Designing a nanobody against a GatB/YqeY domain protein

The target is a GatB/YqeY domain-containing protein from an Acidobacteriota bacterium, possibly just one domain of it.

Target sequence: MKSREKTTVNVLRMILSDLHNRKIAAGEDLDKEQIVAALRTAVKQRREAAEQFSQGGRQDRAEAELGEIEVIKAYLPKLLESDELSAAVDEAIANTGASLPSDMGKVMGQLMSRYQGRVDGKLANALVRQRLAG

Starting nanobody: QVQLQESGGGLVQPGGSLRLSCAASGTTFGMDLWGWYRQAPGKERELVASILIYLLEIYAESVEGRFTISRDNVKNTLYLQMNSLKPEDTAMYYCRDVLSGSWGQGTQVTVSS

Predicted structure:
Amino acid sequence: MKSREKTTVNVLRMILSDLHNRKIAAGEDLDKEQIVAALRTAVKQRREAAEQFSQGGRQDRAEAELGEIEVIKAYLPKLLESDELSAAVDEAIANTGASLPSDMGKVMGQLMSRYQGRVDGKLANALVRQRLAG
Amino acid sequence: QVQLQESGGGLVQPGGSLRLSCAASGTTFGMDLWGWYRQAPGKERELVASILIYLLEIYAESVEGRFTISRDNVKNTLYLQMNSLKPEDTAMYYCRDVLSGSWGQGTQVTVSS
Repeated sequence: MKSREKTTVNVLRMILSDLHNRKIAAGEDLDKEQIVAALRTAVKQRREAAEQFSQGGRQDRAEAELGEIEVIKAYLPKLLESDELSAAVDEAIANTGASLPSDMGKVMGQLMSRYQGRVDGKLANALVRQRLAG
Repeated sequence: QVQLQESGGGLVQPGGSLRLSCAASGTTFGMDLWGWYRQAPGKERELVASILIYLLEIYAESVEGRFTISRDNVKNTLYLQMNSLKPEDTAMYYCRDVLSGSWGQGTQVTVSS
């Protein structure tokens, strides 16, 4: 078995173990949004580890972490690009009737539900806040 | 041990459709990673599609938009719906439980005019 194939299997085994633990904690099957969120968290953790290894002079370990990220990303939905995200935000505001900053939650909720894991939450939040601030 | 049995292969004309099935028996858990692979004569086995649990799918670029992977959790059966078949899709198709490394025996798909 090639080293890359073994690394791929090990990464996916760790991911499935994490998803299993999350299912147990939730007491029910995970939905798509929960699974995508878990995968994005796993990517973020590995990106942080890669940065720490690089700063510590361990570029070999940093590259290993980046390689694991690529395995996980194969299962992630492609995020909406800037203009697609802007249009989706405008649609969500229109559909919810939002006009005030206090309406942020219902706009974000509708947006996240409609695009299920395709929305960069940080960018979307900034856009919605901008549009509702008037 | 997971035991895998493929079925649904056959001879089909270009543009036709087939649905492959892979019945799993033994110990299975709904948090699985399953895949369909294929091997054309003289080539290495290649990934066609995989599904993480029952929700997150990936596809080889050559089959995206034409093939659909799915799973029936009640029957513990993995499916591959193959539409718009081309001669280059001719291969032996295998089901795999990726984590255990177990393979099925294969089912032949032949696409010819």

The site is mostly helical. Target residues L12, L16, L19, I35, V36 and Y75 offer hydrophobic surface, alongside charged E5, R13 and K32 and a loop carrying L30 and D31. Numbering runs sequentially along each chain, without an antibody scheme.

Every structure and outcome here was computed, and no affinity was measured. Each mutant carried swaps in the nanobody and was compared with the reference, the best design up to that point.

Mutant 1. In I58->K/S100->T, the CDR2 isoleucine had rested on target Y75, while the CDR3 serine had no stable partner. With these swaps, we saw tighter predicted binding, and this became the reference. K58 lay against target A74 as well as Y75, and T100 remained free. Lysine's long hydrocarbon stem may suit that surface, though neither swap was tested alone.

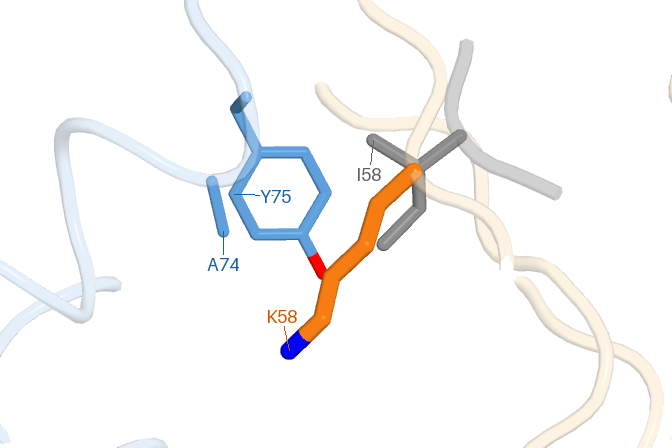
I58->K beside target A74 and Y75, with the old side chain in gray, the new one in orange and target residues in blue. In every panel, a dashed line is a polar contact in that particular model; a bond that most other predictions lack is treated as absent in the text.

Mutant 2. D32->Q/L33->V/K58->R/L99->I involved all three CDRs. On the target, D32 had touched L16, L33 had met L12 and Y75, K58 had covered A74 and Y75, and L99 had met L16 and hydrogen-bonded to R13 through the backbone. The mutant was predicted to bind about as well as the reference, which stayed. V33 and I99 both reached target L12 and L16, but binder L52 and I53 lost contacts, so gains and losses may have cancelled.

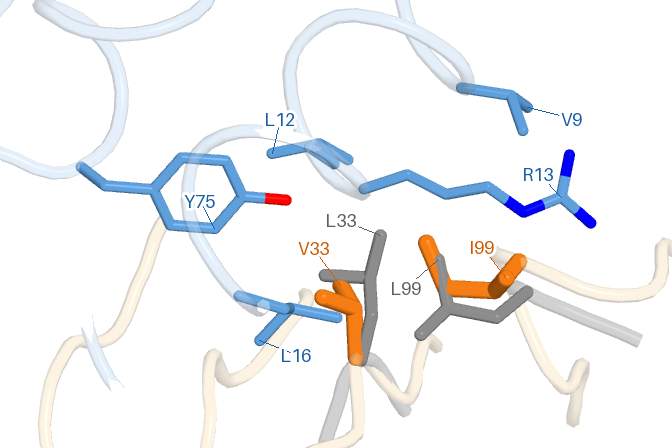
L99->I and L33->V with target V9, L12, R13, L16 and Y75.

Mutant 3. E57->G removed a CDR2 side chain that only grazed target A74 and Y75. The swap seemed inconsequential for predicted binding and was not kept. Glycine grazed the same residues, suggesting that the glutamate contributed little.

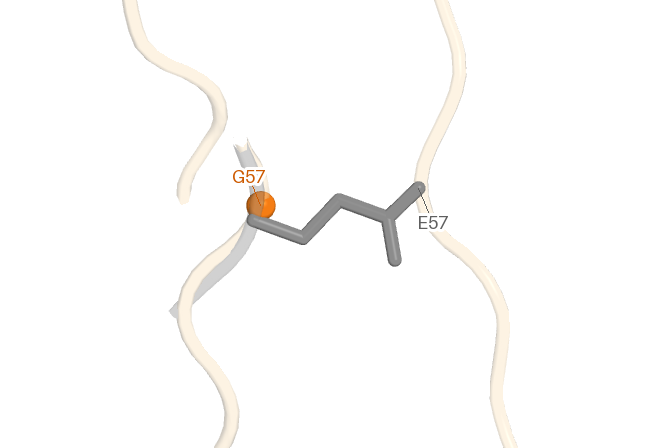
E57->G, with no target residue near enough to draw.

Mutant 4. L33->V, now alone, shortened the CDR1 residue lying against target L12 and Y75. The model gave tighter binding, making this the new reference. V33 kept L12 and let go of Y75, which binder S50 now nestled against. The smaller hydrophobic side chain may have let its neighbor settle closer.

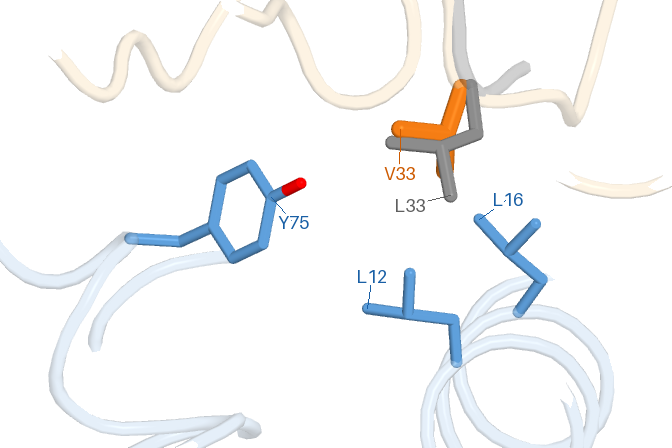
L33->V with target L12, L16 and Y75.

Mutant 5. Next came I53->L/K58->M/R96->K/L99->Q. I53 had touched target L16, K58 had covered A74 and Y75, R96 had a salt bridge to E5, and L99 had lain against R13 and L16. The mutant was expected to bind less avidly than the reference. The bridge and position 58's contacts survived, but L53 merely brushed target I35, and Q99 stopped packing against R13. Weaker hydrophobic packing is a plausible cause, with no single swap to blame.

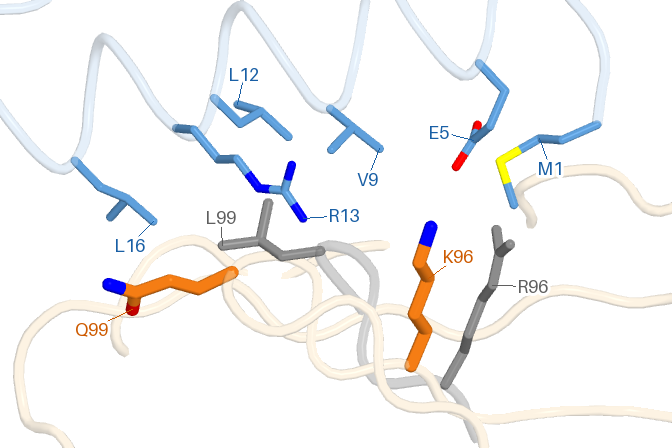
L99->Q and R96->K with target M1, E5, V9, L12, R13 and L16.

Mutant 6. G101->L added a side chain at a CDR3 position with no lasting target contact. It appeared to make no difference to predicted binding, and the reference stood. The leucine found no partner either, which may explain why, although some packing shifted elsewhere.

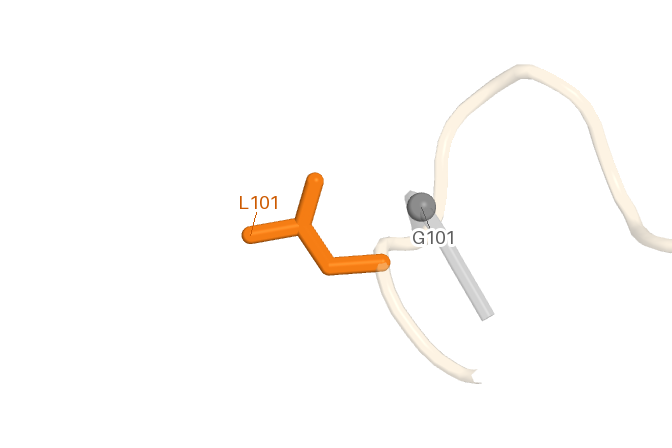
G101->L, with no target residue in drawing range.

Mutant 7. L99->W enlarged the CDR3 residue lying against target R13 and L16. Predicted binding became far looser. Tryptophan kept those contacts and the backbone hydrogen bond to R13, but binder L52 lost target L16 and binder L55 lost I35. The bulky ring may have nudged CDR2 out of place, though the contacts hardly explain so large a drop.

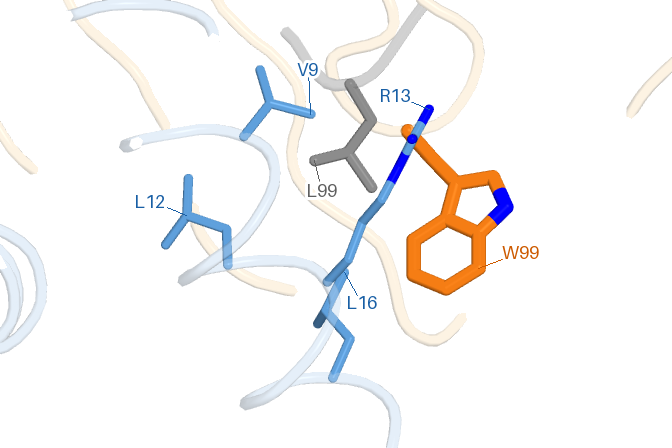
L99->W with target V9, L12, R13 and L16.

Mutant 8. In S50->I/E57->M/R96->Y/T100->W, S50 had hydrogen-bonded to target Y75 and R96 had paired with target E5, while the other two were marginal. The mutant was predicted to bind far less avidly, and the model could not place it reliably. Isoleucine lacks serine's hydroxyl and tyrosine lacks arginine's charge, so losing both polar anchors may have mattered.

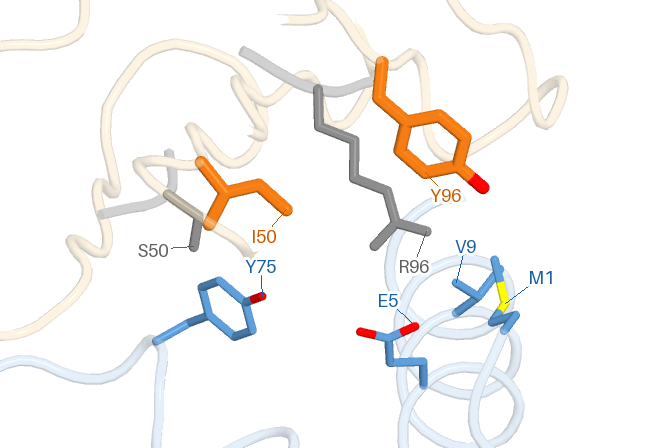
S50->I and R96->Y with target M1, E5, V9 and Y75.

Mutant 9. V33->E/L56->I/L99->F/T100->P replaced V33 on target L12, L56 on K32, I35 and Y75, L99 on R13 and L16, and T100, which skimmed R13. The combination seemed highly unfavorable to predicted binding. No trustworthy pose emerged, so the cause is uncertain. A charge facing target L12 could be costly, as could another ring at 99 or a backbone-restricting proline.

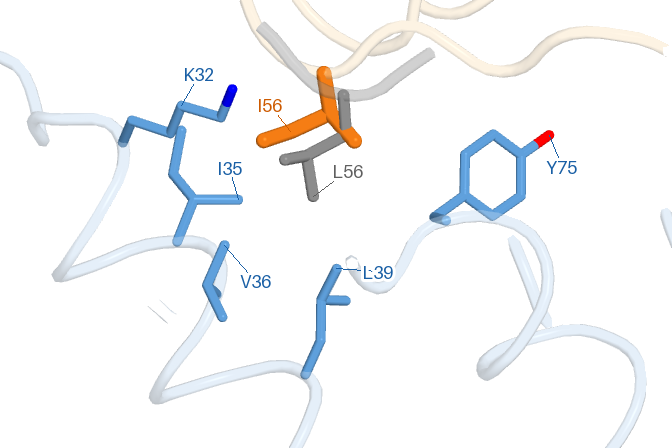
L56->I with target K32, I35, V36, L39 and Y75.

Mutant 10. L52->V trimmed a CDR2 residue touching target L16 and Y75. With it, we saw looser predicted binding. Valine held only Y75, and binder S50 and L56 lost some packing, despite a new salt bridge from framework E44 to target K2. Valine was probably too short to fill leucine's space.

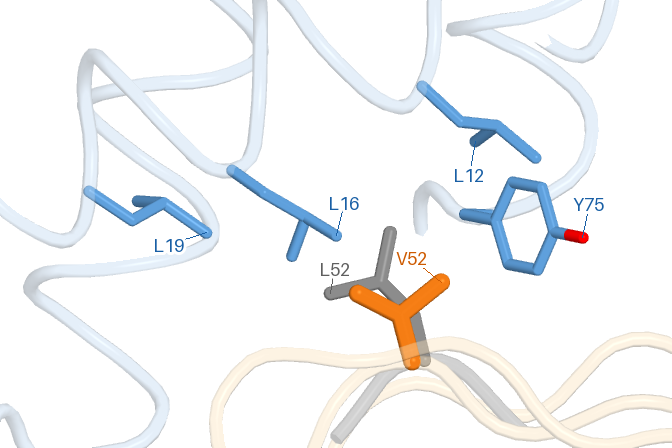
L52->V with target L12, L16, L19 and Y75.

Mutant 11. S50->M replaced the serine that both packed against target Y75 and hydrogen-bonded to it. This mutant was expected to bind less avidly than the reference. Methionine hardly reached Y75 and could not supply the hydroxyl's bond. Like mutant 8, this suggests that a small polar residue suits the position.

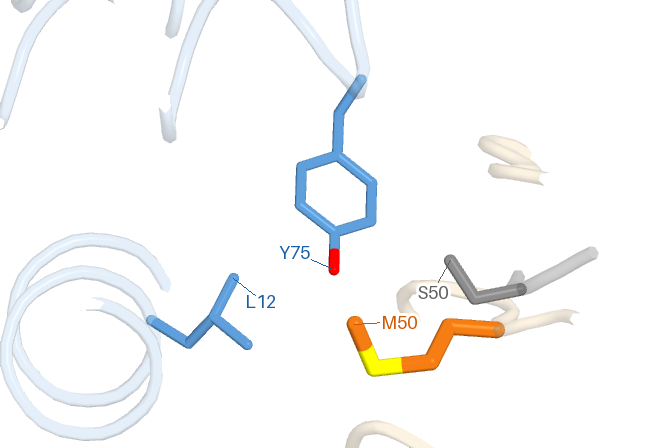
S50->M with target L12 and Y75.

Mutant 12. In M31->Q/D32->Y/I53->K/R96->K, M31 had rested on target L19 and H20, D32 had brushed L16, I53 had packed against L16, and R96 had paired with E5. The set appeared unfavorable to predicted binding. The lysines kept their predecessors' contacts, but Q31 only grazed target L16 and Y32 had no stable partner. Losing methionine's hydrophobic contact is one possible explanation.

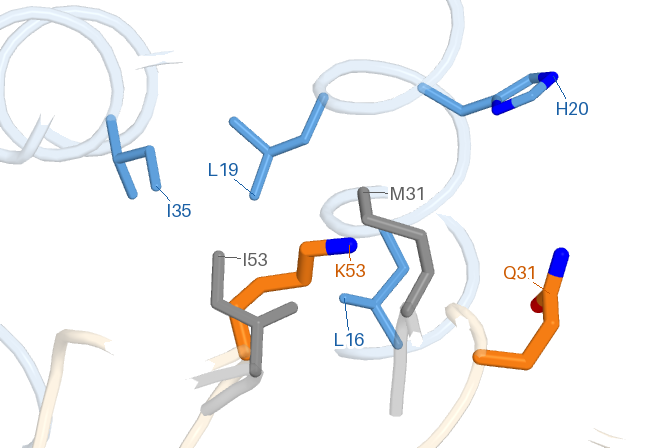
I53->K and M31->Q with target L16, L19, H20 and I35.

Mutant 13. I53->A/Y54->G/L99->I/G101->L altered CDR2 and CDR3. I53 had touched target L16, Y54 had skimmed L30, L99 had held R13 and L16, and G101 was free. Predicted binding tightened, and this became the reference. A53 and G54 made little or no contact. I99 added target L12 while losing the backbone bond to R13, and L101 reached target E5. Binder M31, V33 and L56 gained target L30, L16 and V36, respectively. A slimmer CDR2 may have allowed closer seating, but the credit belongs to the set, since G101->L alone had been neutral.

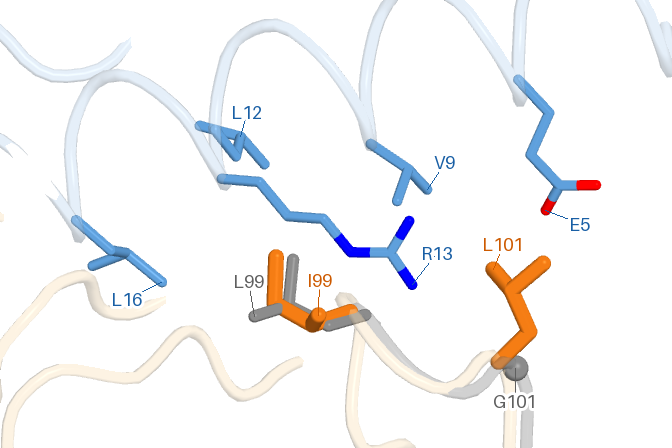
L99->I and G101->L with target E5, V9, L12, R13 and L16.

Mutant 14. In D32->T/I51->V/L52->Y/L55->F, D32 and I51 had brushed target L16 and Y75, respectively, while L52 lay on Y75 and L55 on K32. The mutant was predicted to bind far less avidly. Yet Y52 reached target L12, I15, L16, L39 and Y75 and hydrogen-bonded to the target backbone, and F55 added I35. Binder M31, V33 and S50 all lost packing, so the rings may have gained contacts at their neighbors' expense.

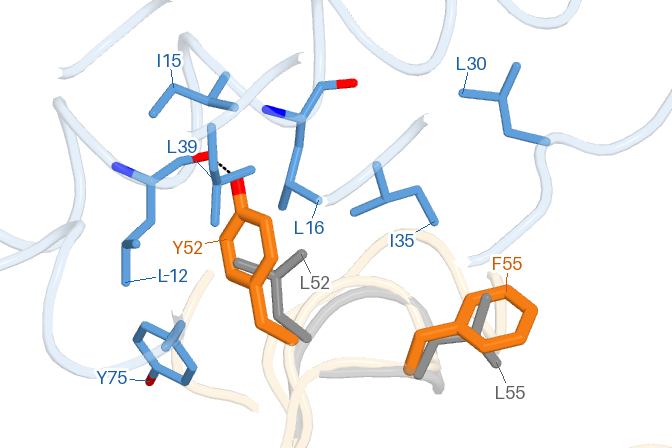
L52->Y and L55->F with target L12, I15, L16, L30, I35, L39 and Y75.

Mutant 15. L52->R/L56->F changed two CDR2 leucines, the first against target Y75 and the second against K32, I35 and V36. The pair seemed strongly unfavorable to predicted binding, and the model found no convincing placement. A charge amid hydrophobic residues, added bulk, or both could be responsible.

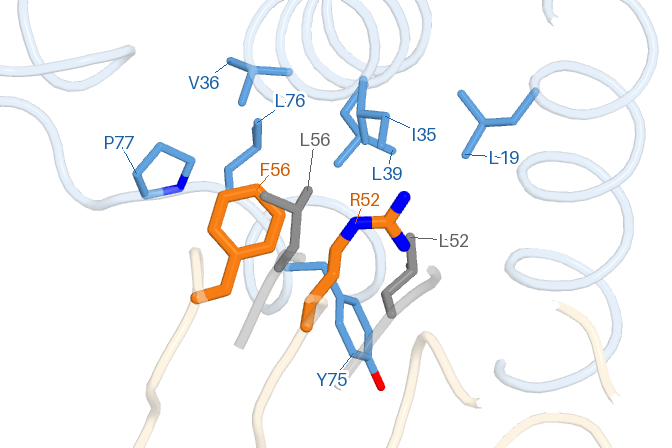
L56->F and L52->R with target L19, I35, V36, L39, Y75, L76 and P77.

Mutant 16. In M31->F/D32->W/I51->F/K58->V, M31 had covered target L19 and L30, D32 and I51 were marginal, and K58 had spanned A74 and Y75. We saw far looser predicted binding. W32 met target L16, but neither phenylalanine found a stable partner, V58 lost A74, and binder S50 lost its hold on Y75. The new rings may have forced a poorer orientation.

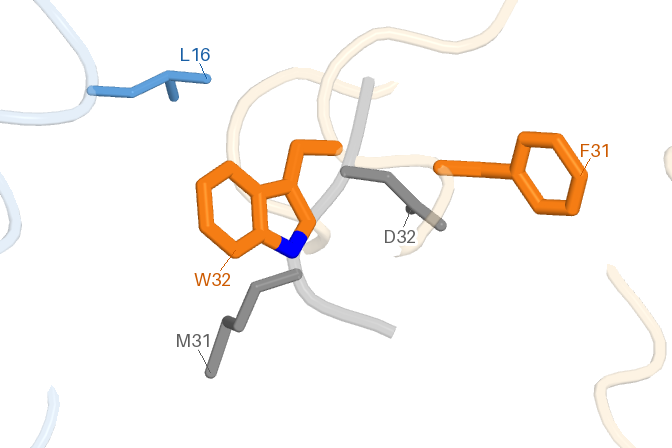
M31->F and D32->W near target L16, with the old binder laid onto the new pose.

Mutant 17. In M31->L/D32->N/E57->T/T100->S, only M31 had made firm contact, with target L19 and L30. The mutant was expected to bind about as well as the reference and was not adopted. L31 kept L19 and traded L30 for target H20 and K23, while the other three stayed peripheral. Leucine apparently could fill methionine's hydrophobic role.

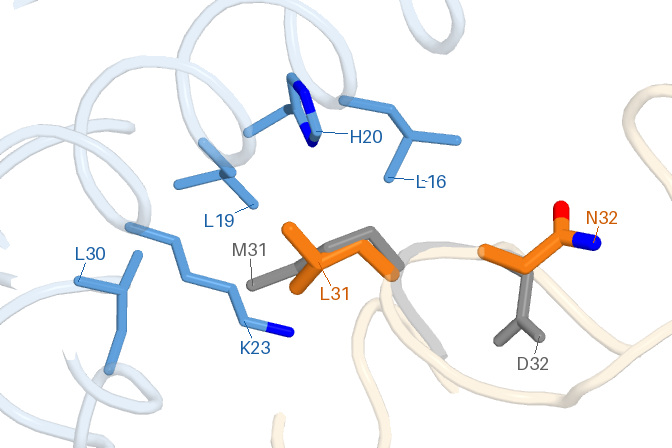
M31->L and D32->N with target L16, L19, H20, K23 and L30.

The best design was mutant 13, carrying L33->V/I53->A/Y54->G/I58->K/L99->I/S100->T/G101->L. It was predicted to bind far better than the starting nanobody, with moderate confidence in the modelled interface.

Final sequence: QVQLQESGGGLVQPGGSLRLSCAASGTTFGMDVWGWYRQAPGKERELVASILAGLLEKYAESVEGRFTISRDNVKNTLYLQMNSLKPEDTAMYYCRDVITLSWGQGTQVTVSS

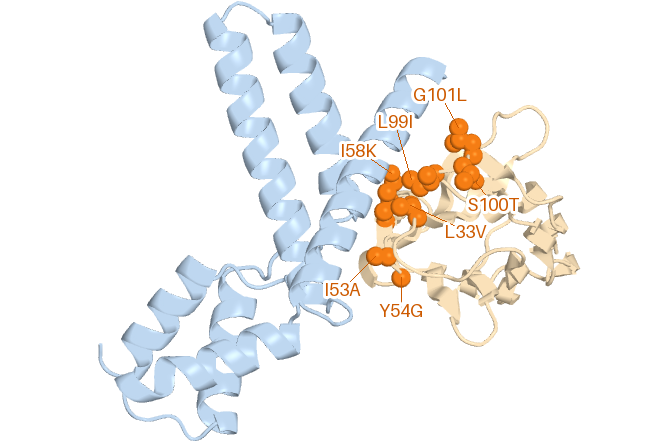
The final complex, with the target in pale blue, the binder in pale orange and side chains that differ from the start as orange spheres.

For this target, the predictions favor modestly sized hydrophobic side chains over the helices. That means valine at binder position 33 and isoleucine or leucine at 99 for the target's L12 and L16 patch, and methionine or leucine at 31 for L19. They also favor keeping binder L52 against target Y75, and L55 and L56 around K32, I35 and V36. Binder S50 supplies a hydroxyl for target Y75, R96 a positive charge for E5, and K58 a long stem across A74 and Y75. Small residues at 53 and 54 and leucine at 101 did well as part of a set, while 57 tolerated change.

The predictions argue against tryptophan at 99, shortening L52 and replacing S50 with a larger hydrophobic residue. On weaker evidence from combined swaps, they also discourage charges at 33 or 52 and aromatic rings at 31, 52 or 56.